Our target is the phosphocarrier protein NPr, from Lentisphaerota.

Here is its sequence: MVTKQTTVRNAYGIHCRPSGVIAKAAQGYDGKIEIKGPDGATAHPGSVLALLGLALTCGDTVQVTVEGPNEETMCNRLIELFEANFDFQR

And here is our starting antibody Fv, numbered sequentially along each chain: VH: QVQLVQSGAEVKKPGASVKVSCKASGYTFTDYPMHWVRQAPGQGLEWMGYISGYDGYTKYAQNFQDRVTMTRDTSISTAYMELSRLRSDDTAVYYCARSNVKGYHITGMDYWGQGTTVTVSS VL: DIVMSQSPSSLSASVGDRVTITCKSSQSLAKVVSKINELAWYQQKPGKSPKLLIYWASKLESGVPDRFSGSGSGTDFTLTISSLQPEDFATYYCQQSYILFTFGQGTKLEIK

Modelled complex:
């Protein structure tokens, strides 16, 4: 079981587009993933709607816990996405 | 070559508005955000906000939130910054600047316009 | 809001000197996994637009002389000019892009 945290860096936070990228990255993972927001609310990353429900904004701390195959690699991949600047890439 | 060419100097009275243009060439305008940065005489650089070239999304600095409007016209590769309810302390040079990103990481403002002097006096 | 503090506010130096300018942020700029610090340095000469020198704290922008270097991470950053040239007398700004965008107040480098 691996737990890491980071700060959300995207100016508009984790809105629909970043949530879709994160959900796709977690798709089909054969293990457990938990995303925890600053108020302790949790979400499974397989749902865009659940991620949006965390209402993560720029500057918020987000925690990612992964348990399963290649858990370190999956945790790092999700942390990189949560700290990404999505609004500048087109 | 990448070039940002801004509109000419403006003289305004307090309470008026000013709209500065920034025409981009030498790159795909819609791929990069455009920032506006001002510099009062003898002072440092002050970030005002940016507009996405792609979808027109804007984010403004807190100090300007209620007075600034940034727009763009993709058909002529031009960004605009309008500042309303001008005061004498809005006298400054106003720059447009393109930012860049590599991967998901912001690198910086790699190209700047020549600046537009706005003078606010009674 | 992230505050960027530069020091010194100004300095005088001679051609050939090694010059160091510092920039401190009110909070860490480092990404956790990539370790990238979204911190840039700019040069501005009187009457001219700023010019990007360094990005990600230490990466040299294309076309910038290699006498310029950047270092640091987290909250403490340094711009170094290894052998000052006549054309390097200017004002230098750091700028964070971790949360929105904030410039330092600038450091003026003058001829001694």
């Amino acid at each position: 079981m691996v737990t890491k945290q980071t700060t959300v860096r995207n100016a508009y936070g984790i809105h629909c587009r970043p949530s879709g990228v994160i959900a796709k990255a977690a798709q089909g993972y054969d293990g457990k993933i938990e995303i925890k927001g600053p108020d302790g609310a949790t979400a499974h990353p397989g749902s865009v709607l659940a991620l949006l429900g965390l209402a993560l904004t720029c500057g918020d701390t987000v925690q990612v816990t992964v348990e399963g195959p290649n858990e370190e690699t999956m945790c790092n991949r999700l942390i990189e996405l949560f700290e990404a600047n999505f609004d500048f890439q087109r | 070559q990448v070039q940002l060419v801004q509109s000419g100097a403006e003289v305004k009275k307090p309470g008026a508005s000013v709209k500065v243009s920034c025409k981009a060439s030498g790159y795909t305008f819609t791929d990069y955000p455009m920032h506006w940065v001002r510099q009062a005489p003898g002072q440092g650089l002050e970030w005002m906000g940016y507009i996405s070239g792609y979808d027109g999304y804007t984010k403004y600095a807190q100090n300007f939130q209620d007075r600034v409007t940034m727009t763009r016209d993709t058909s002529i590769s031009t960004a605009y910054m309008e500042l309303s309810r001008l005061r004498s302390d809005d006298t400054a040079v106003y720059y447009c600047a393109r930012s860049n990103v590599k991967g998901y990481h912001i690198t910086g403002m790699d190209y700047w316009g020549q600046g537009t002097t706005v003078t606010v006096s009674s | 809001d992230i505050v960027m503090s530069q020091s010194p506010s100004s300095l005088s130096a001679s051609v050939g000197d090694r010059v160091t300018i510092t920039c401190k942020s009110s909070q860490s700029l480092a990404k956790v996994v990539s370790k990238i610090n979204e911190l840039a340095w700019y040069q501005q000469k009187p009457g001219k637009s700023p010019k990007l020198l360094i990005y990600w704290a230490s990466k040299l922008e294309s076309g910038v002389p290699d006498r310029f270097s950047g270092s640091g991470s987290g909250t403490d950053f340094t711009l170094t000019i290894s052998s000052l040239q006549p054309e390097d007398f200017a004002t230098y700004y750091c700028q964070q892009s971790y949360i929105l965008f904030t410039f330092g107040q600038g450091t003026k480098l003058e001829i001694k």

All the structures and binding effects here are computed, and would need experiments to confirm them.

## Variant 1: light Ala30Gln

We begin in CDR-L1, where light Ala30 just grazes target Arg9, and swap it for glutamine. Taken alone, this variant is predicted to bind about as tightly as the starting design. The longer side chain still only brushes Arg9, so it seems to add little. We keep alanine.

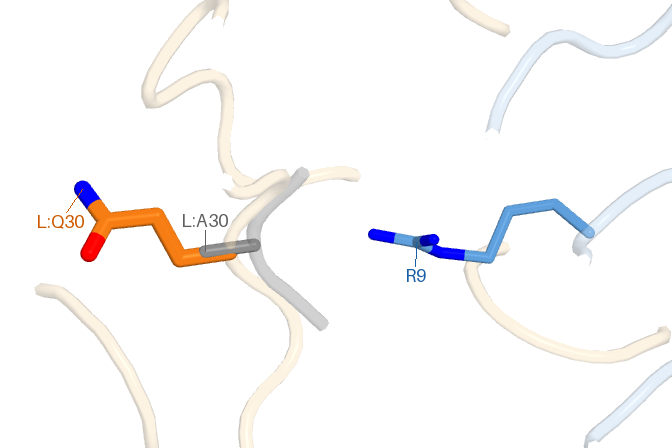
Light Ala30Gln beside target Arg9, with the old side chain in gray, the new one in orange and the target in blue. Each close-up shows one of several predicted models, with close polar atoms joined by dashes; the text goes by what most predictions agree on, which may be fewer bonds.

## Variant 2: light Ala30Ser/Val33Tyr

Now light Ala30, beside target Arg9, becomes serine, and light Val33 becomes tyrosine. That valine rests on target helix residues Asn76, Ile79 and Glu80, and its backbone hydrogen-bonds to Glu83. The computed binding outlook is likely negative. The complex cannot be modelled reliably, so we have no new contacts to read. Tyrosine may crowd the helix, but we cannot separate the swaps, and we drop both.

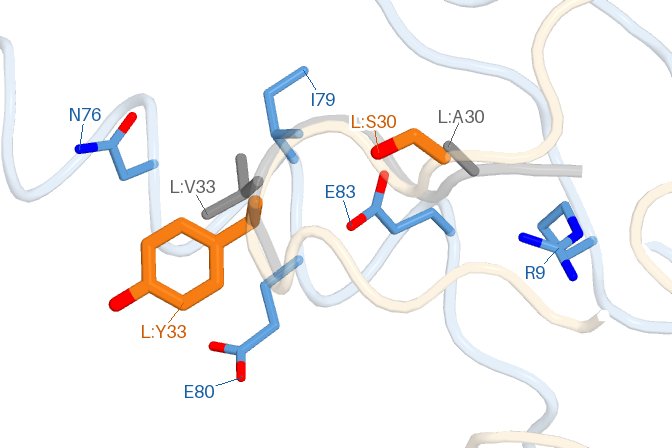
Light Ala30Ser/Val33Tyr with target Arg9, Asn76, Ile79, Glu80 and Glu83.

## Variant 3: heavy Asp31Ser

In CDR-H1, heavy Asp31 skims target Phe88 and Arg90. There is reason to expect that serine here makes binding neither stronger nor weaker. Its backbone hydrogen-bonds to that of Arg90, and heavy Tyr104 settles against target Asn85. These gains may merely replace contacts with water. Aspartate stays.

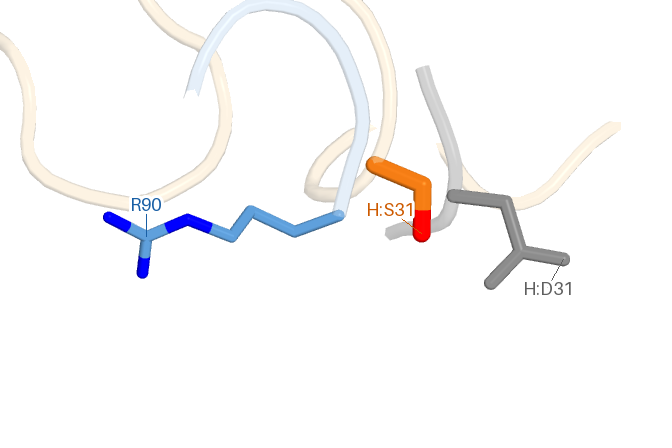
Heavy Asp31Ser with target Arg90.

## Variant 4: light Val32Thr

Light Val32 sits against target Thr6 and Ile79, with its backbone hydrogen-bonded to Glu83. We try threonine, similar in shape but with a hydroxyl. This variant is expected to bind about as tightly as the best design so far. Threonine keeps the Ile79 and Glu83 contacts, and hydrogen-bonds to target Thr6 and the Gln5 backbone. Those bonds perhaps just repay the cost of stripping water from the hydroxyl. We stay with valine.

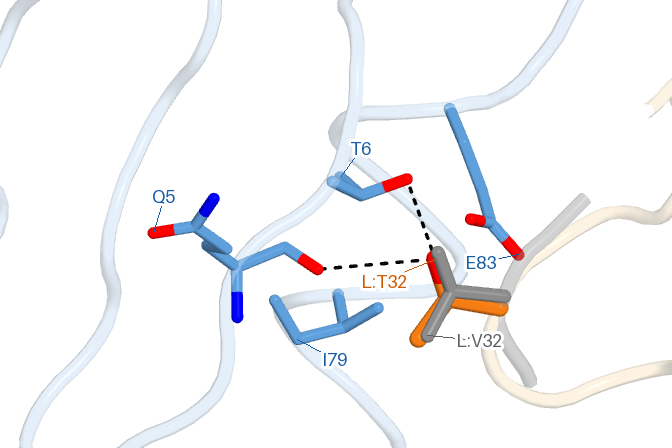
Light Val32Thr with target Gln5, Thr6, Ile79 and Glu83.

## Variant 5: heavy His35Trp/light Val32Arg

Heavy His35, in faint contact with target Phe88, becomes tryptophan, while light Val32, against target Thr6 and Ile79, becomes arginine. The predicted outlook for binding is negative. No dependable structure of the complex emerges. Both side chains grow, so either could cause crowding, and we keep neither.

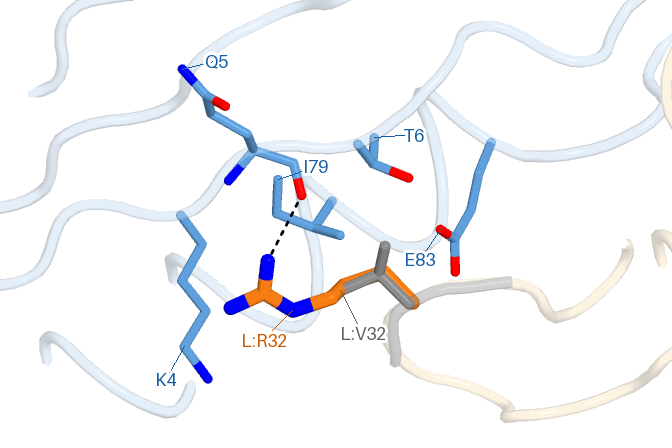
Light Val32Arg with target Lys4, Gln5, Thr6, Ile79 and Glu83.

## Variant 6: heavy Tyr50Arg

In CDR-H2, heavy Tyr50 lies against target Phe88, and we swap it for arginine. There is reason to expect that this weakens binding. The antibody's placement becomes uncertain, so we can only infer that a flexible, charged side chain suits Phe88 less than an aromatic ring does. Tyrosine stays.

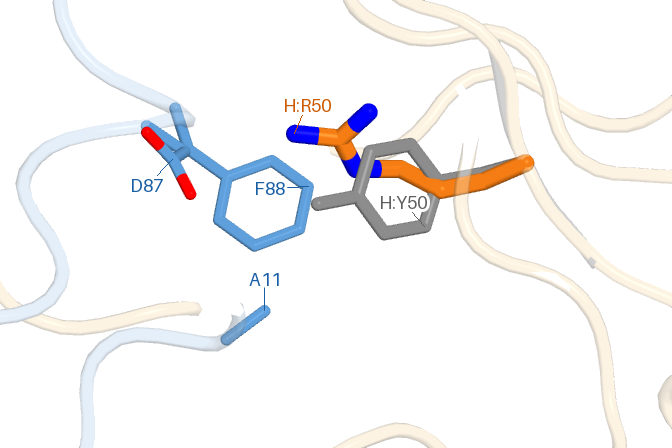
Heavy Tyr50Arg, laid onto the earlier design's pose, with target Ala11, Asp87 and Phe88.

## Variant 7: light Lys31Leu

Light Lys31 leans on target Arg9 and Glu83 and hydrogen-bonds to the Glu83 backbone. What about leucine? Taken alone, this variant is predicted to bind more tightly than the best design so far. The hydrogen bond goes, but contact with both residues survives. Leucine probably covers their hydrocarbon stems without putting another positive charge beside Arg9. We carry it forward.

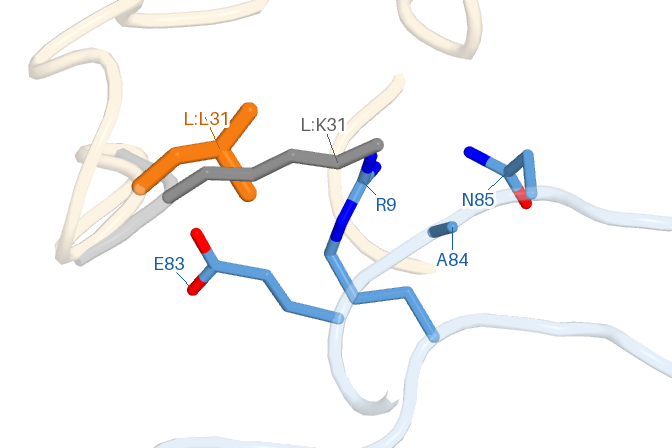
Light Lys31Leu with target Arg9, Glu83, Ala84 and Asn85.

## Variant 8: light Val32His

Next door, light Val32 still touches target Thr6, Ile79 and Glu83, and we try histidine. The modelled binding outlook is likely negative. Histidine keeps those contacts and adds a hydrogen bond to the target's Gln5 backbone, so the contacts don't explain the result. The ring may fit less comfortably than a compact, branched side chain. We keep valine.

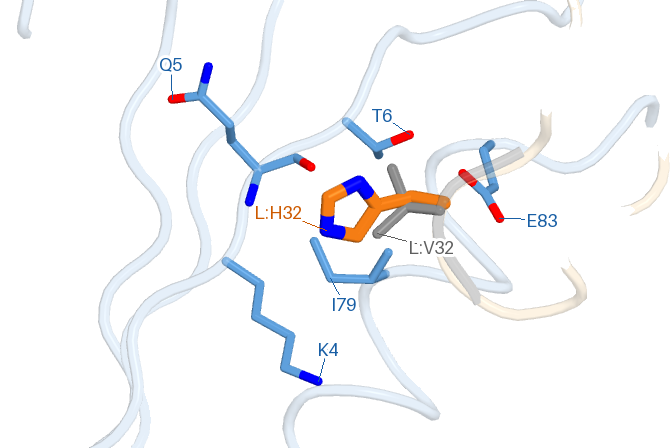
Light Val32His with target Lys4, Gln5, Thr6, Ile79 and Glu83.

## Variant 9: heavy Ile106Asn/light Val32Asn

Here asparagine replaces both heavy Ile106, which meets target Phe88 from CDR-H3, and light Val32, on target Thr6 and Ile79. We have reason to expect weaker binding. Heavy Asn106 still meets Phe88. Light Asn32 hydrogen-bonds to target Thr6, Glu83 and the Gln5 backbone, but leaves Ile79. Losing hydrophobic surface at either site could be responsible, and we discard the pair.

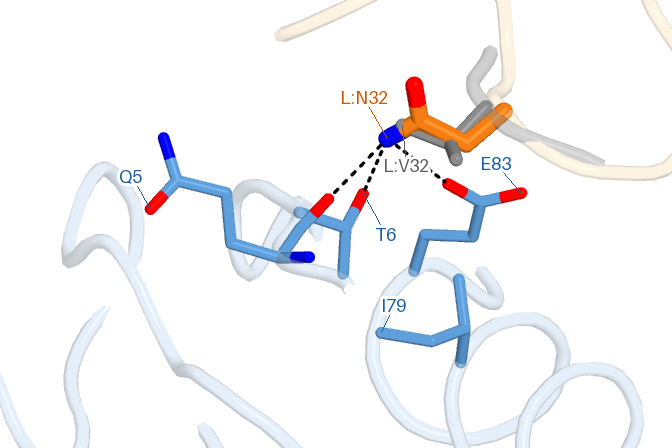
Light Val32Asn with target Gln5, Thr6, Ile79 and Glu83.

## Variant 10: light Tyr98Gln

In CDR-L3, light Tyr98 lies across target Thr7 and Arg9, and its backbone hydrogen-bonds to Arg9. With glutamine there, the variant is predicted to bind less tightly than the best design so far. The backbone bond remains, and heavy Asp55 now reaches target Tyr12, but the packing against Thr7 and Arg9 is gone. The broad ring seems to matter, so we retain it.

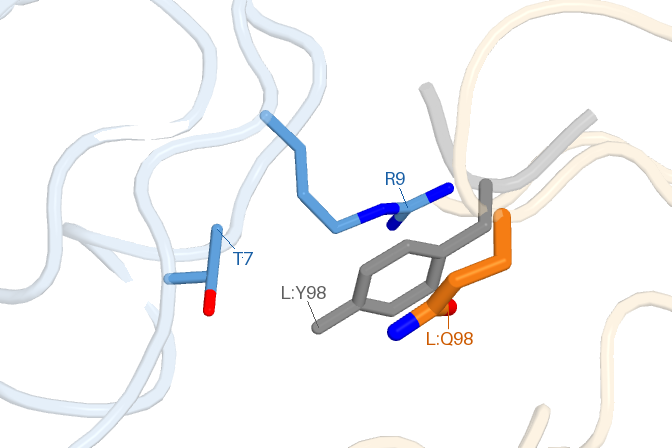
Light Tyr98Gln with target Thr7 and Arg9.

## Variant 11: heavy Ser52Asn

Heavy Ser52, in CDR-H2, has no consistent contact with the target, and we swap it for asparagine. The computed binding outlook is likely positive. Asparagine just reaches target Asp87, too slight a contact to explain much. Its longer polar side chain may better complement this target loop, or steady its own. We carry it forward.

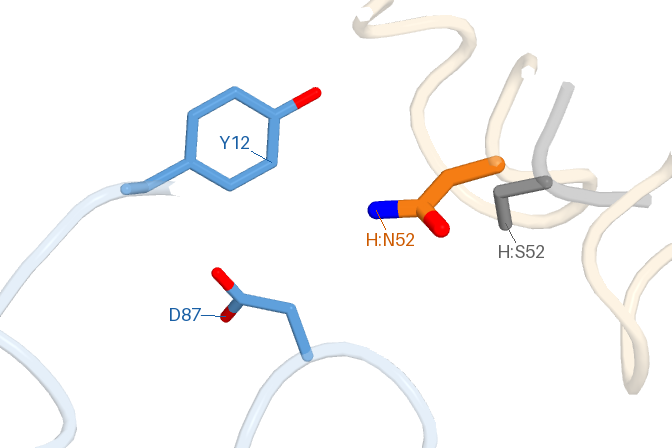
Heavy Ser52Asn with target Tyr12 and Asp87.

## Variant 12: light Tyr98Ile

We return to light Tyr98, over target Thr7 and Arg9, and try isoleucine. There is reason to expect that this makes binding far weaker. Isoleucine keeps the packing and backbone bond with Arg9 but loses Thr7, while heavy Tyr32 and Val101 pick up contacts with target Gln89. Glutamine also loses Thr7, which suggests that the ring's reach matters and hydrophobicity alone is not enough. Tyrosine stays.

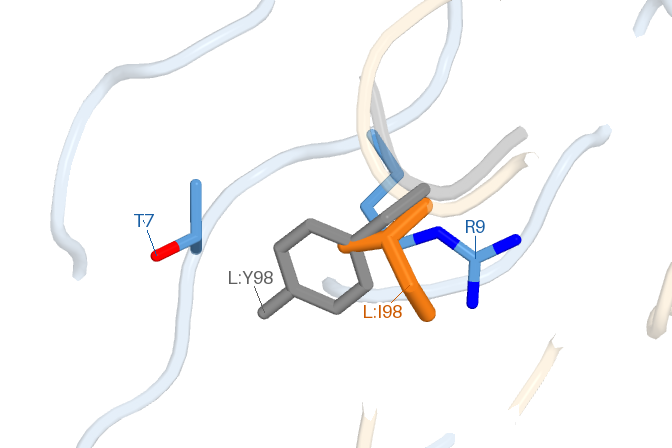
Light Tyr98Ile with target Thr7 and Arg9.

## Variant 13: light Leu31Trp

Light Leu31 rests on target Arg9 and Glu83, and we enlarge it to tryptophan. This variant is expected to bind far less tightly than the best design so far. Tryptophan touches both residues plus target Ala84, and light Ile99 gains Arg9, while heavy Tyr104 loses target Phe86. That hardly explains so large a predicted drop, though the bulky ring may strain the fit. We keep leucine.

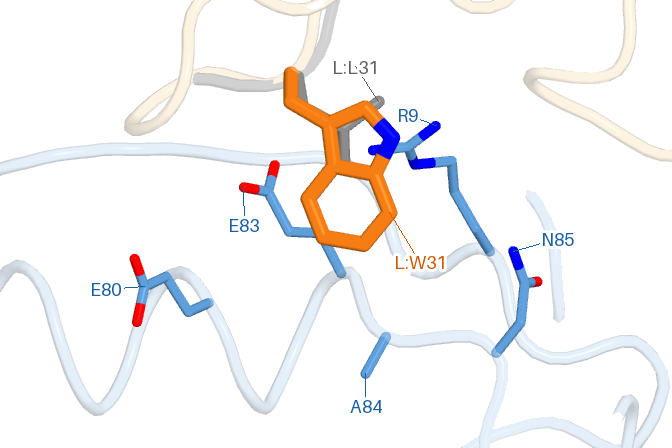
Light Leu31Trp with target Arg9, Glu80, Glu83, Ala84 and Asn85.

## Variant 14: heavy Tyr54Asp/Lys102Glu

Heavy Tyr54, lying against target Arg90, becomes aspartate, and heavy Lys102, with no lasting target contact, becomes glutamate. The predicted binding outlook is positive.

Asp54 now sits against target Gln89 and hydrogen-bonds to it through its own backbone. Heavy Pro33 also meets Gln89, heavy Asn52 bonds to the Gln89 backbone, and heavy Tyr57 reaches target Asp87, although heavy Tyr104 lets go of target Ala84 and Phe86. The smaller residue at heavy 54 may let the target's tail settle closer. Glu102 finds no steady partner, but its reversed charge could act at a distance, so neither swap gets sole credit. We carry both forward.

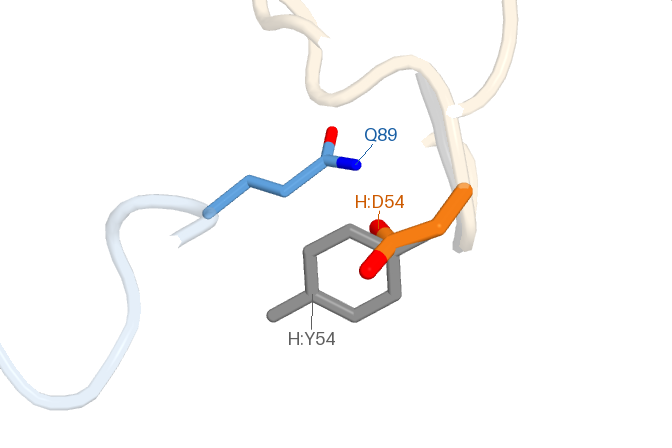
Heavy Tyr54Asp with target Gln89, the old binder laid onto the new pose.

## Variant 15: heavy Tyr57His/light Glu38Met

Heavy Tyr57 touches target Tyr12 and Asp87, hydrogen-bonding to the latter, and light Glu38 forms a salt bridge with target Arg9. We swap in histidine and methionine, respectively. There is reason to expect binding that is neither stronger nor weaker.

Met38 lies along Arg9, His57 disengages, and heavy Asp31, Pro33 and Asn52 lose contacts with target Gln89. In exchange, the heavy Thr58 backbone bonds to target Tyr12, and heavy Tyr104 engages target Ala84 and Asn85. The gains and losses plausibly cancel, and we adopt neither swap.

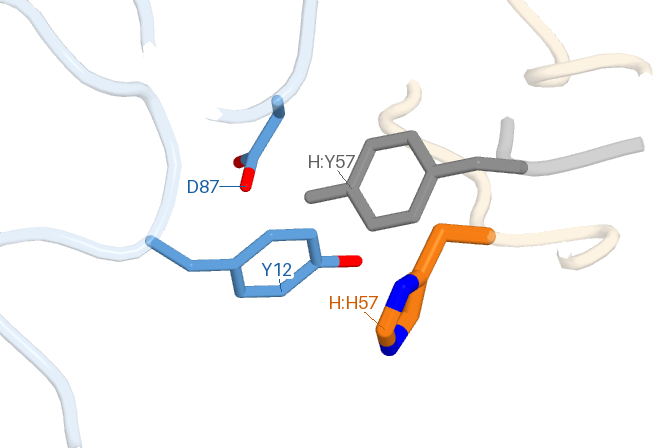
Heavy Tyr57His with target Tyr12 and Asp87.

## Variant 16: light Val32Ser

Back at light Val32, against target Thr6 and Ile79, we try serine. Taken alone, this variant is predicted to bind less tightly than the best design so far. Serine hydrogen-bonds to target Thr6 and Glu83 but no longer reaches Ile79. Recall that threonine, with an extra methyl group, keeps Ile79 and is predicted to be neutral. A small, branched shape seems to be what counts, so valine stays.

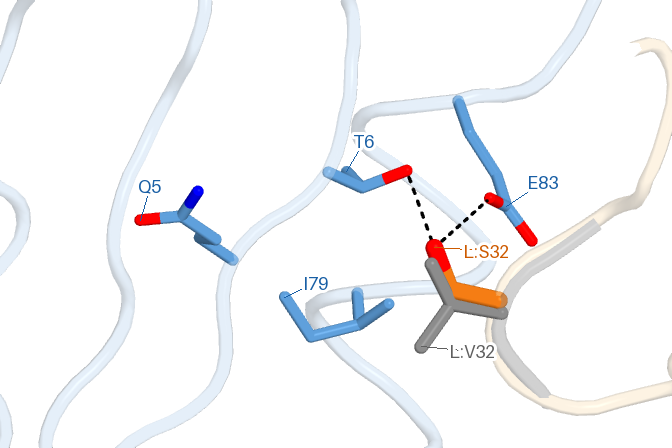
Light Val32Ser with target Gln5, Thr6, Ile79 and Glu83.

## Variant 17: light Glu38Leu

Now we swap light Glu38, the salt-bridge partner of target Arg9, for leucine. The modelled binding outlook is likely neutral. Leucine only grazes Arg9, but heavy His105 hydrogen-bonds to that arginine, and heavy Tyr104 regains target Ala84 and Phe86. Perhaps these compensate, or perhaps the salt bridge contributes little. We keep glutamate.

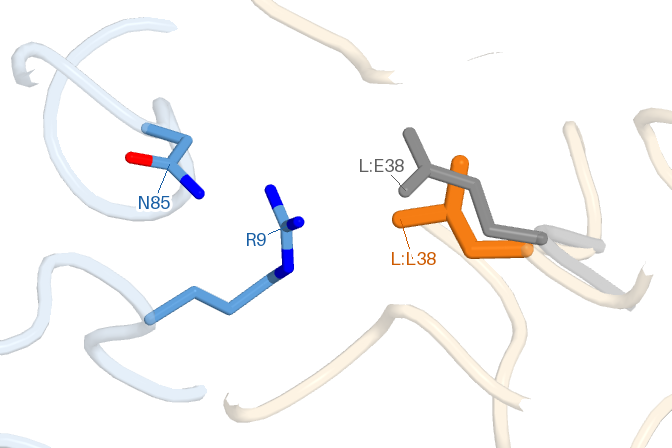
Light Glu38Leu with target Arg9 and Asn85.

## What this target wants

Our best design overall combines light Lys31Leu with heavy Ser52Asn/Tyr54Asp/Lys102Glu. It is predicted to bind far better than the starting design, and its interface is modelled with confidence.

Here is its sequence: VH: QVQLVQSGAEVKKPGASVKVSCKASGYTFTDYPMHWVRQAPGQGLEWMGYINGDDGYTKYAQNFQDRVTMTRDTSISTAYMELSRLRSDDTAVYYCARSNVEGYHITGMDYWGQGTTVTVSS VL: DIVMSQSPSSLSASVGDRVTITCKSSQSLALVVSKINELAWYQQKPGKSPKLLIYWASKLESGVPDRFSGSGSGTDFTLTISSLQPEDFATYYCQQSYILFTFGQGTKLEIK

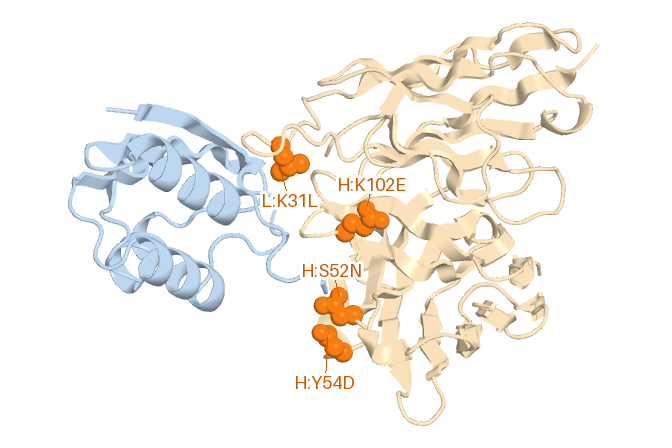
The whole final complex, with the target in pale blue, the binder in pale orange and the side chains that differ from the start as orange spheres.

So what do the predictions favor? Around target Phe88, they favor an aromatic and hydrophobic cradle, made of heavy Pro33, His35, Tyr50, Val101 and Ile106 with light Phe101. Beside it, they favor asparagine at heavy 52, which bonds to the backbone of target Asp87 and Gln89, while the backbones of heavy Thr30, Asp31, Gly53 and Asp54 hold Gln89. Acidic residues at heavy 54 and 102 are supported only as a pair.

On the light chain, they favor a medium-sized hydrophobic residue, leucine, at 31 against target Arg9 and Glu83. Light 32 does best with a small, branched side chain that reaches target Ile79, with light Val33 alongside on the helix. At light 98, the preference is for a tyrosine ring spanning target Thr7 and Arg9. Light 30, light 38 and heavy 31 look more tolerant.

The predictions argue against arginine at heavy 50, tryptophan at light 31, a bulky or very small polar residue at light 32, and removing the ring at light 98. On this surface, a close fit appears to matter more than extra hydrogen bonds.